The target is shikimate kinase from Catonella, an enzyme of the pathway that makes aromatic amino acids. The site spans several helices and loops, mixing hydrophobic patches with charged side chains.

Target sequence: MMKNIVLIGFMGSGKTTIGKSLEEKTDMVFVDTDELIEAYEGCKISEIFADKGEAYFRRLENETLKNLLASTDNKVISTGGGIIINQANIPLLKQLGKVFYLRIKPETVLERLEGDKTRPLLIGEDKLVKVEQLMTDRKELYEMAADKTIDTDGLSVSEIVGKILEDFT

Starting nanobody: QVQLQESGGGLVQAGGSLRLSCAASGSLASYDLVGWYRQAPGKEREFVAAIYRDGSISYADSVKGRFTISRDNAKNTVYLQMNSLKPEDTAVYYCAVLDLLLLYQMYWGQGTQVTVSS

Every structure and outcome here is computed, and none comes from measurement. Residues are numbered sequentially along each chain, not by an antibody scheme. Each round makes substitutions in the incumbent, the best nanobody so far.

## Round 1: position 103

Problem: Leu103 in CDR3 rests against target Leu134 and Arg138, with a backbone hydrogen bond to the latter. My budget covers only improvements. Does leucine 103 to threonine qualify?

Solution: It qualifies; predicted binding rises sharply, making this the incumbent. Thr103 keeps the hydrogen bond and Leu134 contact but stops packing against Arg138, while binder Gln105 gains target Glu54. A smaller, polar residue probably suits this charged neighbourhood.

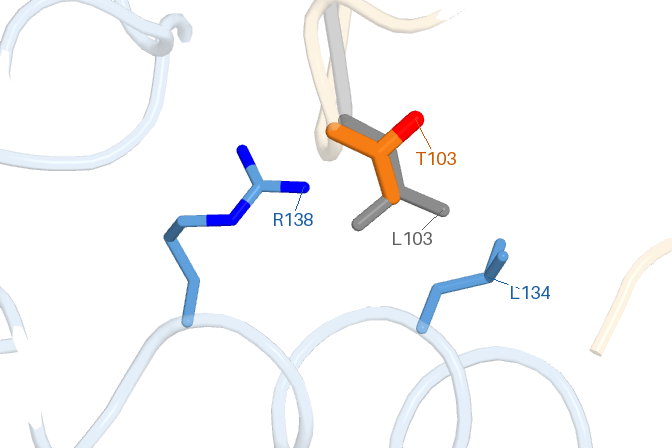
Leucine 103 (gray) to threonine (orange), with target Leu134 and Arg138 in blue. In every panel, a dashed line is a polar contact in that particular model; the text counts only contacts that most of the models share.

## Round 2: position 105

Problem: Gln105 touches target Glu54 and hydrogen-bonds to Arg138. Is glutamine 105 to glutamate predicted to strengthen or weaken binding?

Solution: Neither; predicted binding stays about the same, and the incumbent remains. Glu105 forms a salt bridge with Arg138, perhaps offset by repulsion from Glu54 and contacts lost elsewhere.

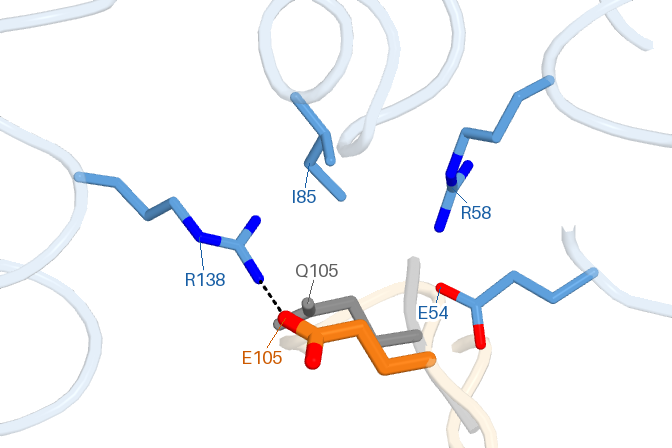
Glutamine 105 to glutamate, near target Glu54 and Arg138.

## Round 3: position 104

Problem: Tyr104 hydrogen-bonds to target Asp34, lies against Phe57 and Gly80 through Gly82, and bonds through its backbone to Arg58. I need to at least match the incumbent. Does tyrosine 104 to arginine clear that bar?

Solution: No, its predicted binding falls short. Arg104 makes a salt bridge with Asp34 but loses Phe57 and Gly80, suggesting that charge cannot replace the ring's packing.

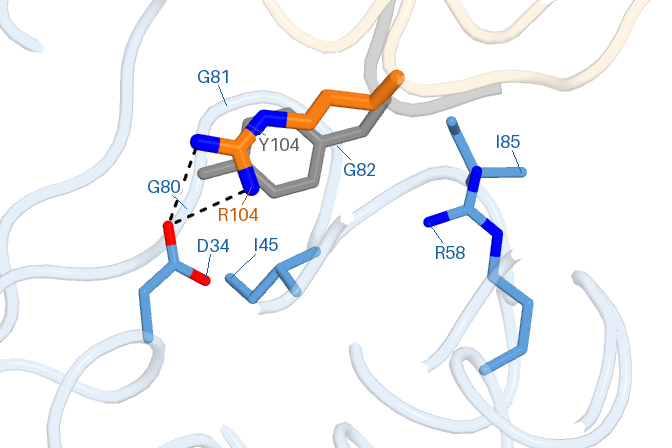
Tyrosine 104 to arginine, near target Asp34, Arg58 and Gly80 through Gly82.

## Round 4: position 101

Problem: Leu101 contacts target Met11, Leu113 and Arg119. If only improvements get funded, does leucine 101 to tyrosine qualify?

Solution: It doesn't; modelled binding is essentially flat, so leucine stays. Tyr101 meets the same partners, and binder Gln105 loses target Glu54. The ring seems tolerated without adding anything.

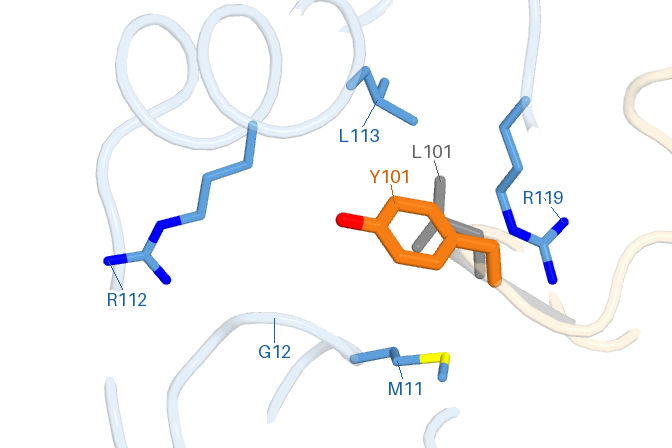
Leucine 101 to tyrosine, beside target Met11, Leu113 and Arg119.

## Round 5: positions 101, 103 and 104

Problem: Leu101 touches target Met11, Thr103 meets Leu134, and Tyr104 covers the glycine loop. Do leucine 101 to isoleucine, threonine 103 to serine and tyrosine 104 to leucine together strengthen or weaken binding?

Solution: They are predicted to weaken it greatly. The variant cannot be placed reliably, so contacts offer no explanation.

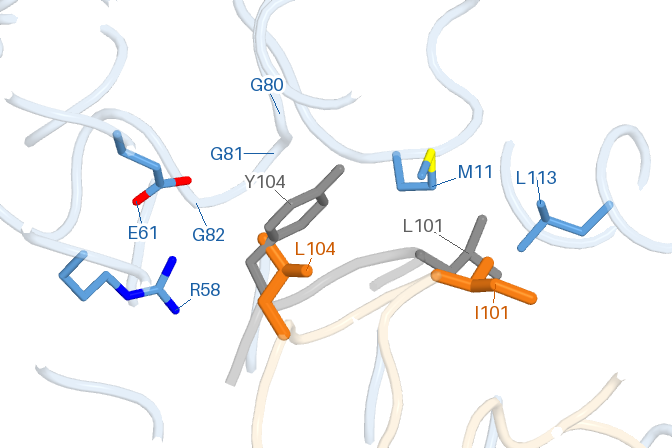
Tyrosine 104 to leucine and leucine 101 to isoleucine, near target Met11, Gly81 and Leu113.

## Round 6: positions 33 and 100

Problem: Leu33 in CDR1 touches target Ala50, and Leu100 sits against target Ile45, Ser46 and Phe49. Does leucine 33 to arginine with leucine 100 to isoleucine at least equal the incumbent?

Solution: No, predicted binding falls far short, and no trustworthy pose emerges. A charge near this hydrophobic patch may be costly, but neither substitution is tested alone.

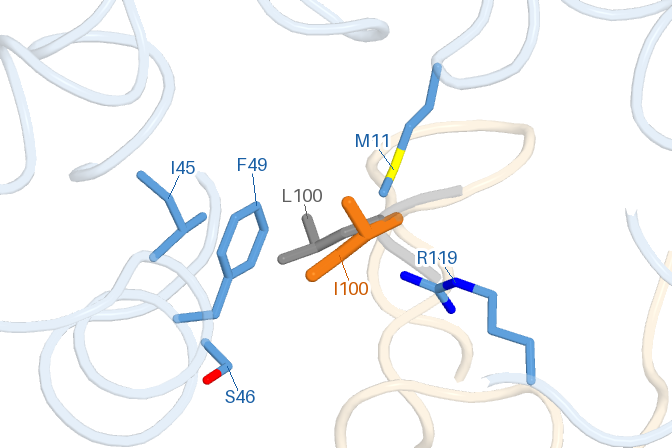
Leucine 100 to isoleucine, overlaid on the earlier design's pose, near target Ile45, Ser46 and Phe49.

## Round 7: positions 30, 53 and 98

Problem: Ser30 bonds through its backbone to target Arg119. Arg53 in CDR2 lies against that arginine and hydrogen-bonds to target Thr118, while Leu98 touches target Ser46 and Phe49. Do serine 30 to tryptophan, arginine 53 to leucine and leucine 98 to methionine qualify as an improvement?

Solution: They don't; computed binding drops steeply. Trp30 reaches target Leu122, Lys130 and Val131, Leu53 retains Arg119, and Met98 keeps both partners. The lost hydrogen bonds may matter, though blame cannot be assigned.

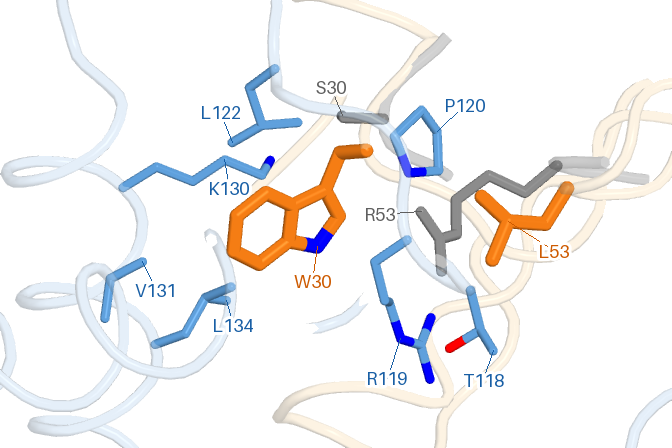
Serine 30 to tryptophan and arginine 53 to leucine, with the old binder overlaid on the new pose, near target Arg119 and Leu122.

## Round 8: positions 103 and 105

Problem: Thr103 touches target Leu134, Gln105 touches target Glu54, and both hydrogen-bond to Arg138. Which way do threonine 103 to valine and glutamine 105 to valine move binding?

Solution: They are predicted to weaken it substantially. Val103 adds packing against Arg138, while Val105 loses its hydrogen bond there. This area probably favors polar groups, although the two effects are inseparable.

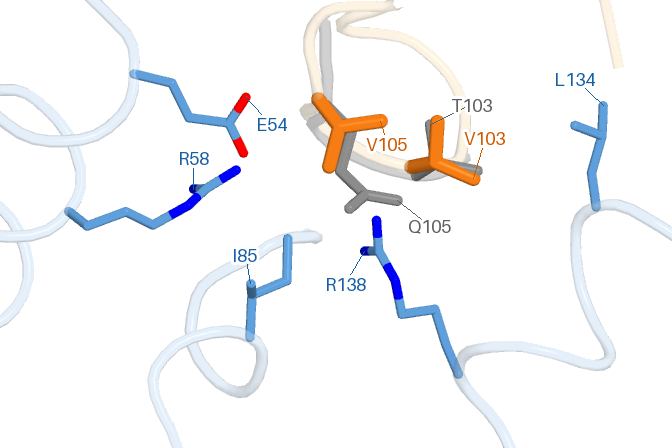
Threonine 103 and glutamine 105 to valine, near target Glu54, Leu134 and Arg138.

## Round 9: positions 33 and 53

Problem: Leu33 contacts target Ala50, and Arg53 hydrogen-bonds to target Thr118 beside the positive Arg119. Does leucine 33 to phenylalanine with arginine 53 to tryptophan meet the incumbent's standard?

Solution: Yes, it surpasses it in predicted binding, and both substitutions carry forward. Phe33 adds target Phe49, while Trp53 lies against Thr118 and Arg119 without the hydrogen bonds. Aromatic packing and relief of charge repulsion may both contribute.

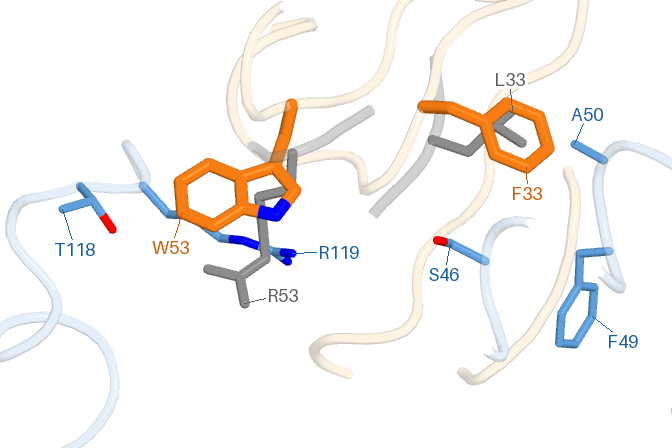
Arginine 53 to tryptophan and leucine 33 to phenylalanine, near target Phe49, Ala50, Thr118 and Arg119.

## Round 10: position 30

Problem: Ser30 now only grazes target Arg119 and Pro120. I can pay only for gains. Does serine 30 to isoleucine qualify?

Solution: It doesn't; expected binding goes down. Ile30 gains target Leu122, so the contacts leave the decline unexplained.

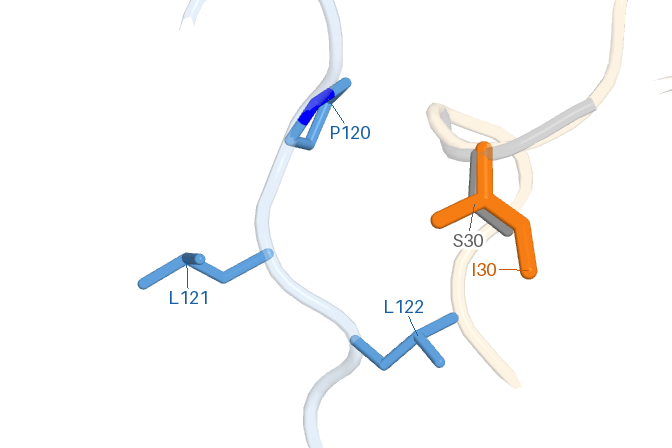
Serine 30 to isoleucine, beside target Pro120, Leu121 and Leu122.

## Round 11: position 98

Problem: Leu98 rests on target Ser46 and Phe49. Should leucine 98 to threonine strengthen or weaken binding?

Solution: It is predicted to weaken it severely. Thr98 keeps Phe49 but loses Ser46, and is probably too short and polar to cover this helix face.

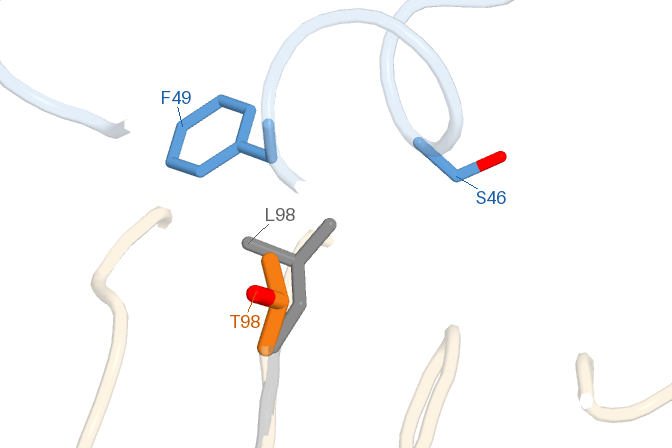
Leucine 98 to threonine, beside target Ser46 and Phe49.

## Round 12: position 33

Problem: Phe33 sits against target Phe49 and Ala50. Is phenylalanine 33 to tyrosine at least as good as the incumbent?

Solution: No, modelled binding falls far below it. Tyr33 gains target Ser46 and a hydrogen bond to the Ala50 backbone, but leaves Phe49. Accommodating the hydroxyl may pull the ring from a more valuable contact.

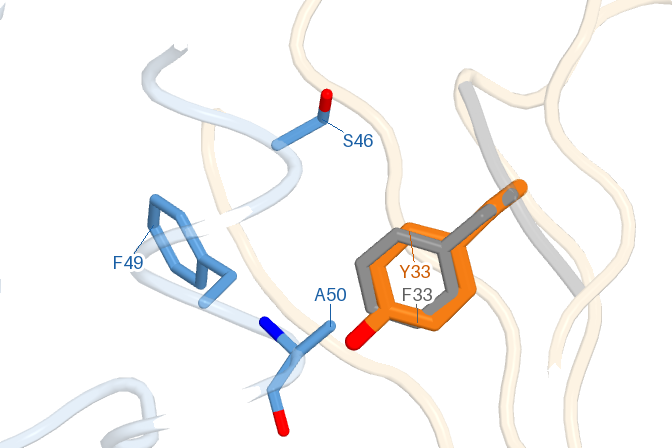
Phenylalanine 33 to tyrosine, near target Ser46, Phe49 and Ala50.

## Round 13: positions 29, 52 and 100

Problem: Ala29 touches target Pro120, Tyr52 meets target Ser46 and Glu47, and Leu100 covers target Ile45, Ser46 and Phe49. Do alanine 29 to phenylalanine, tyrosine 52 to phenylalanine and leucine 100 to tyrosine merit a budget reserved for improvements?

Solution: They do; predicted binding goes up, and all three join the incumbent. Phe29 has no stable partner, and Phe52 adds target Ala50. Tyr100 reaches target Phe57 and takes over the Asp34 hydrogen bond from binder Tyr104, which now meets target Phe10 and bonds to the Met11 backbone. The two tyrosines may fill the site better, but no substitution earns sole credit.

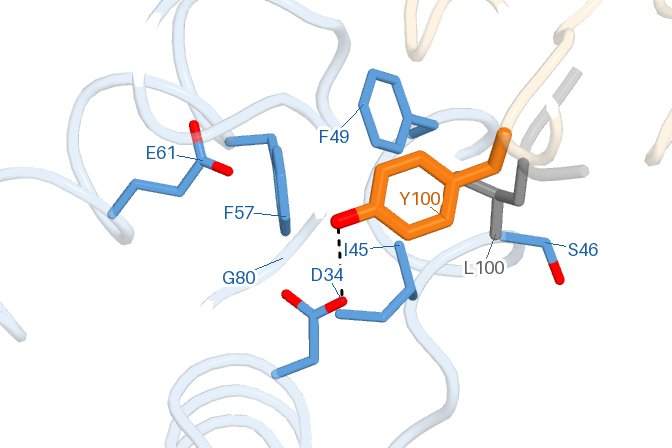
Leucine 100 to tyrosine, among target Asp34, Ile45, Phe49 and Phe57.

## Round 14: position 31

Problem: Tyr31 only brushes target Arg119. Does tyrosine 31 to phenylalanine strengthen or weaken binding?

Solution: Neither; predicted binding is about level, and tyrosine stays. Phe31 is equally peripheral, so the hydroxyl probably contributes little.

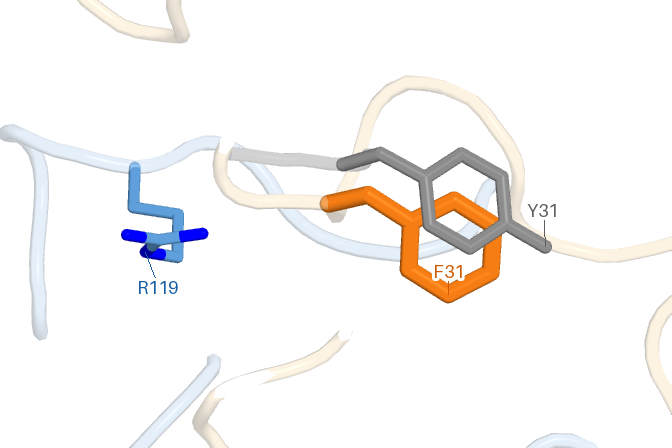
Tyrosine 31 to phenylalanine, near target Arg119.

## Round 15: positions 100, 102 and 104

Problem: Tyr100 bonds to target Asp34, Leu102 nestles among target Leu113, Leu122, Val131 and Leu134, and Tyr104 touches target Phe10, Gly81 and Gly82. Can tyrosine 100 to isoleucine, leucine 102 to methionine and tyrosine 104 to lysine match the incumbent?

Solution: No, predicted binding is far poorer, with no dependable pose. Removing both rings is a plausible but unisolated cause.

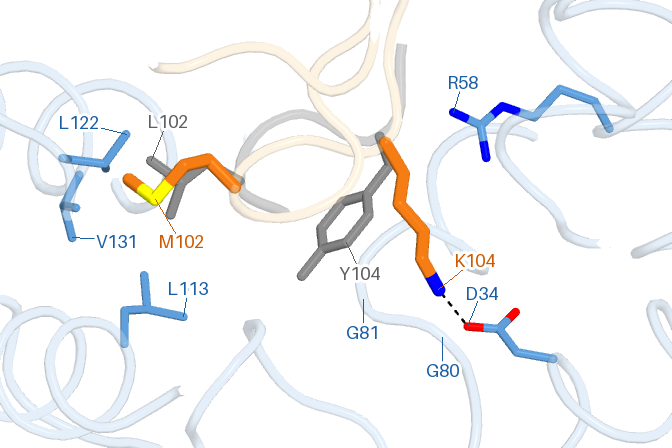
Tyrosine 104 to lysine and leucine 102 to methionine, near target Asp34, Gly81, Leu113 and Val131.

## Round 16: positions 33 and 105

Problem: Phe33 covers target Ser46, Phe49 and Ala50. Gln105 touches target Glu54 and Ile85 and hydrogen-bonds to Arg138. Does phenylalanine 33 to isoleucine with glutamine 105 to asparagine qualify as a gain?

Solution: It doesn't; computed binding plunges. Both replacements may lack reach, but the pose is too uncertain to tell.

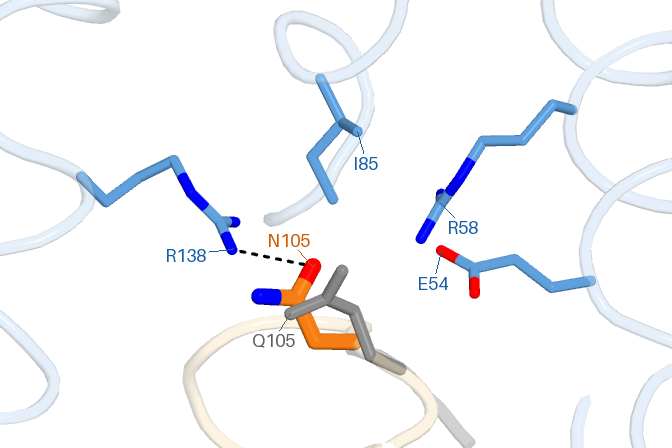
Glutamine 105 to asparagine, near target Glu54, Ile85 and Arg138.

## Round 17: positions 50, 104 and 105

Problem: The binder's own Ala50 has no lasting target contact, while Tyr104 and Gln105 hydrogen-bond to target Met11 and Arg138, respectively. Do alanine 50 to threonine, tyrosine 104 to isoleucine and glutamine 105 to glutamate strengthen or weaken binding?

Solution: They are predicted to weaken it greatly. Thr50 hardly reaches the target, Ile104 shifts to target Ile45 and Phe49, and Glu105 pairs with Arg138 near target Glu54. Binder Asp32 loses its salt bridge to target Arg119, and Tyr100 its bond to target Asp34. Glu105 alone is about neutral in an earlier incumbent, so suspicion falls on Ile104, without excluding Thr50.

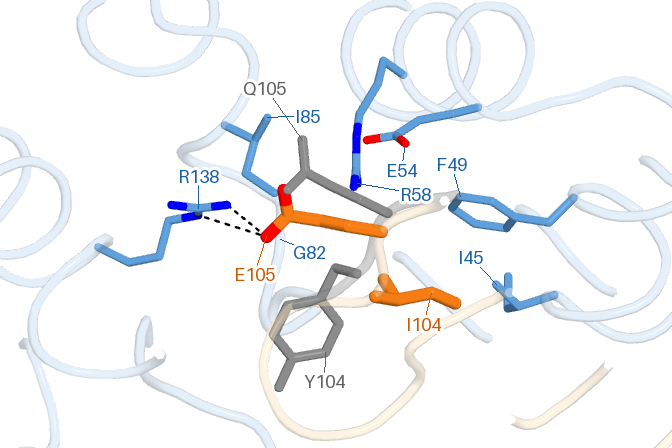
Tyrosine 104 to isoleucine and glutamine 105 to glutamate, near target Ile45, Phe49, Glu54 and Arg138.

## What the target wants

The best design comes from round 13 and is predicted to bind far better than the start, with a confidently modelled interface. It carries Phe29, Phe33, Phe52, Trp53, Tyr100 and Thr103.

Final nanobody: QVQLQESGGGLVQAGGSLRLSCAASGSLFSYDFVGWYRQAPGKEREFVAAIFWDGSISYADSVKGRFTISRDNAKNTVYLQMNSLKPEDTAVYYCAVLDYLLTYQMYWGQGTQVTVSS

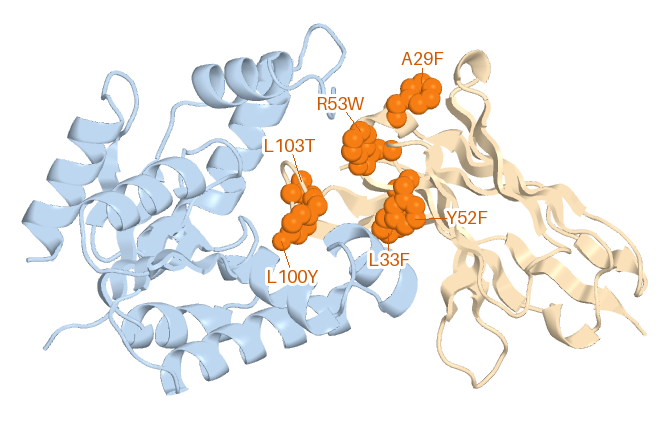
The final complex, with the target pale blue, the binder pale orange and changed side chains as orange spheres.

The predictions favor hydrophobic cover for the target helix bearing Ser46, Phe49 and Ala50, supplied by binder Phe33, Phe52 and Leu98. Near target Thr118 and Arg119, they favor the uncharged ring of Trp53, introduced together with Phe33, and retain the salt bridge from Asp32.

In CDR3, they favor tyrosines at 100 and 104 for combined packing and hydrogen bonding, leucines at 101 and 102 against hydrophobic target residues, and polar Thr103 and Gln105 beside target Arg138.

On their own, binder Ile30, Tyr33, Thr98 and Arg104 each lower predicted binding, and every combination that removes Tyr104 fares much worse. Above all, the predictions discourage trading an established ring contact for a new hydrogen bond or salt bridge.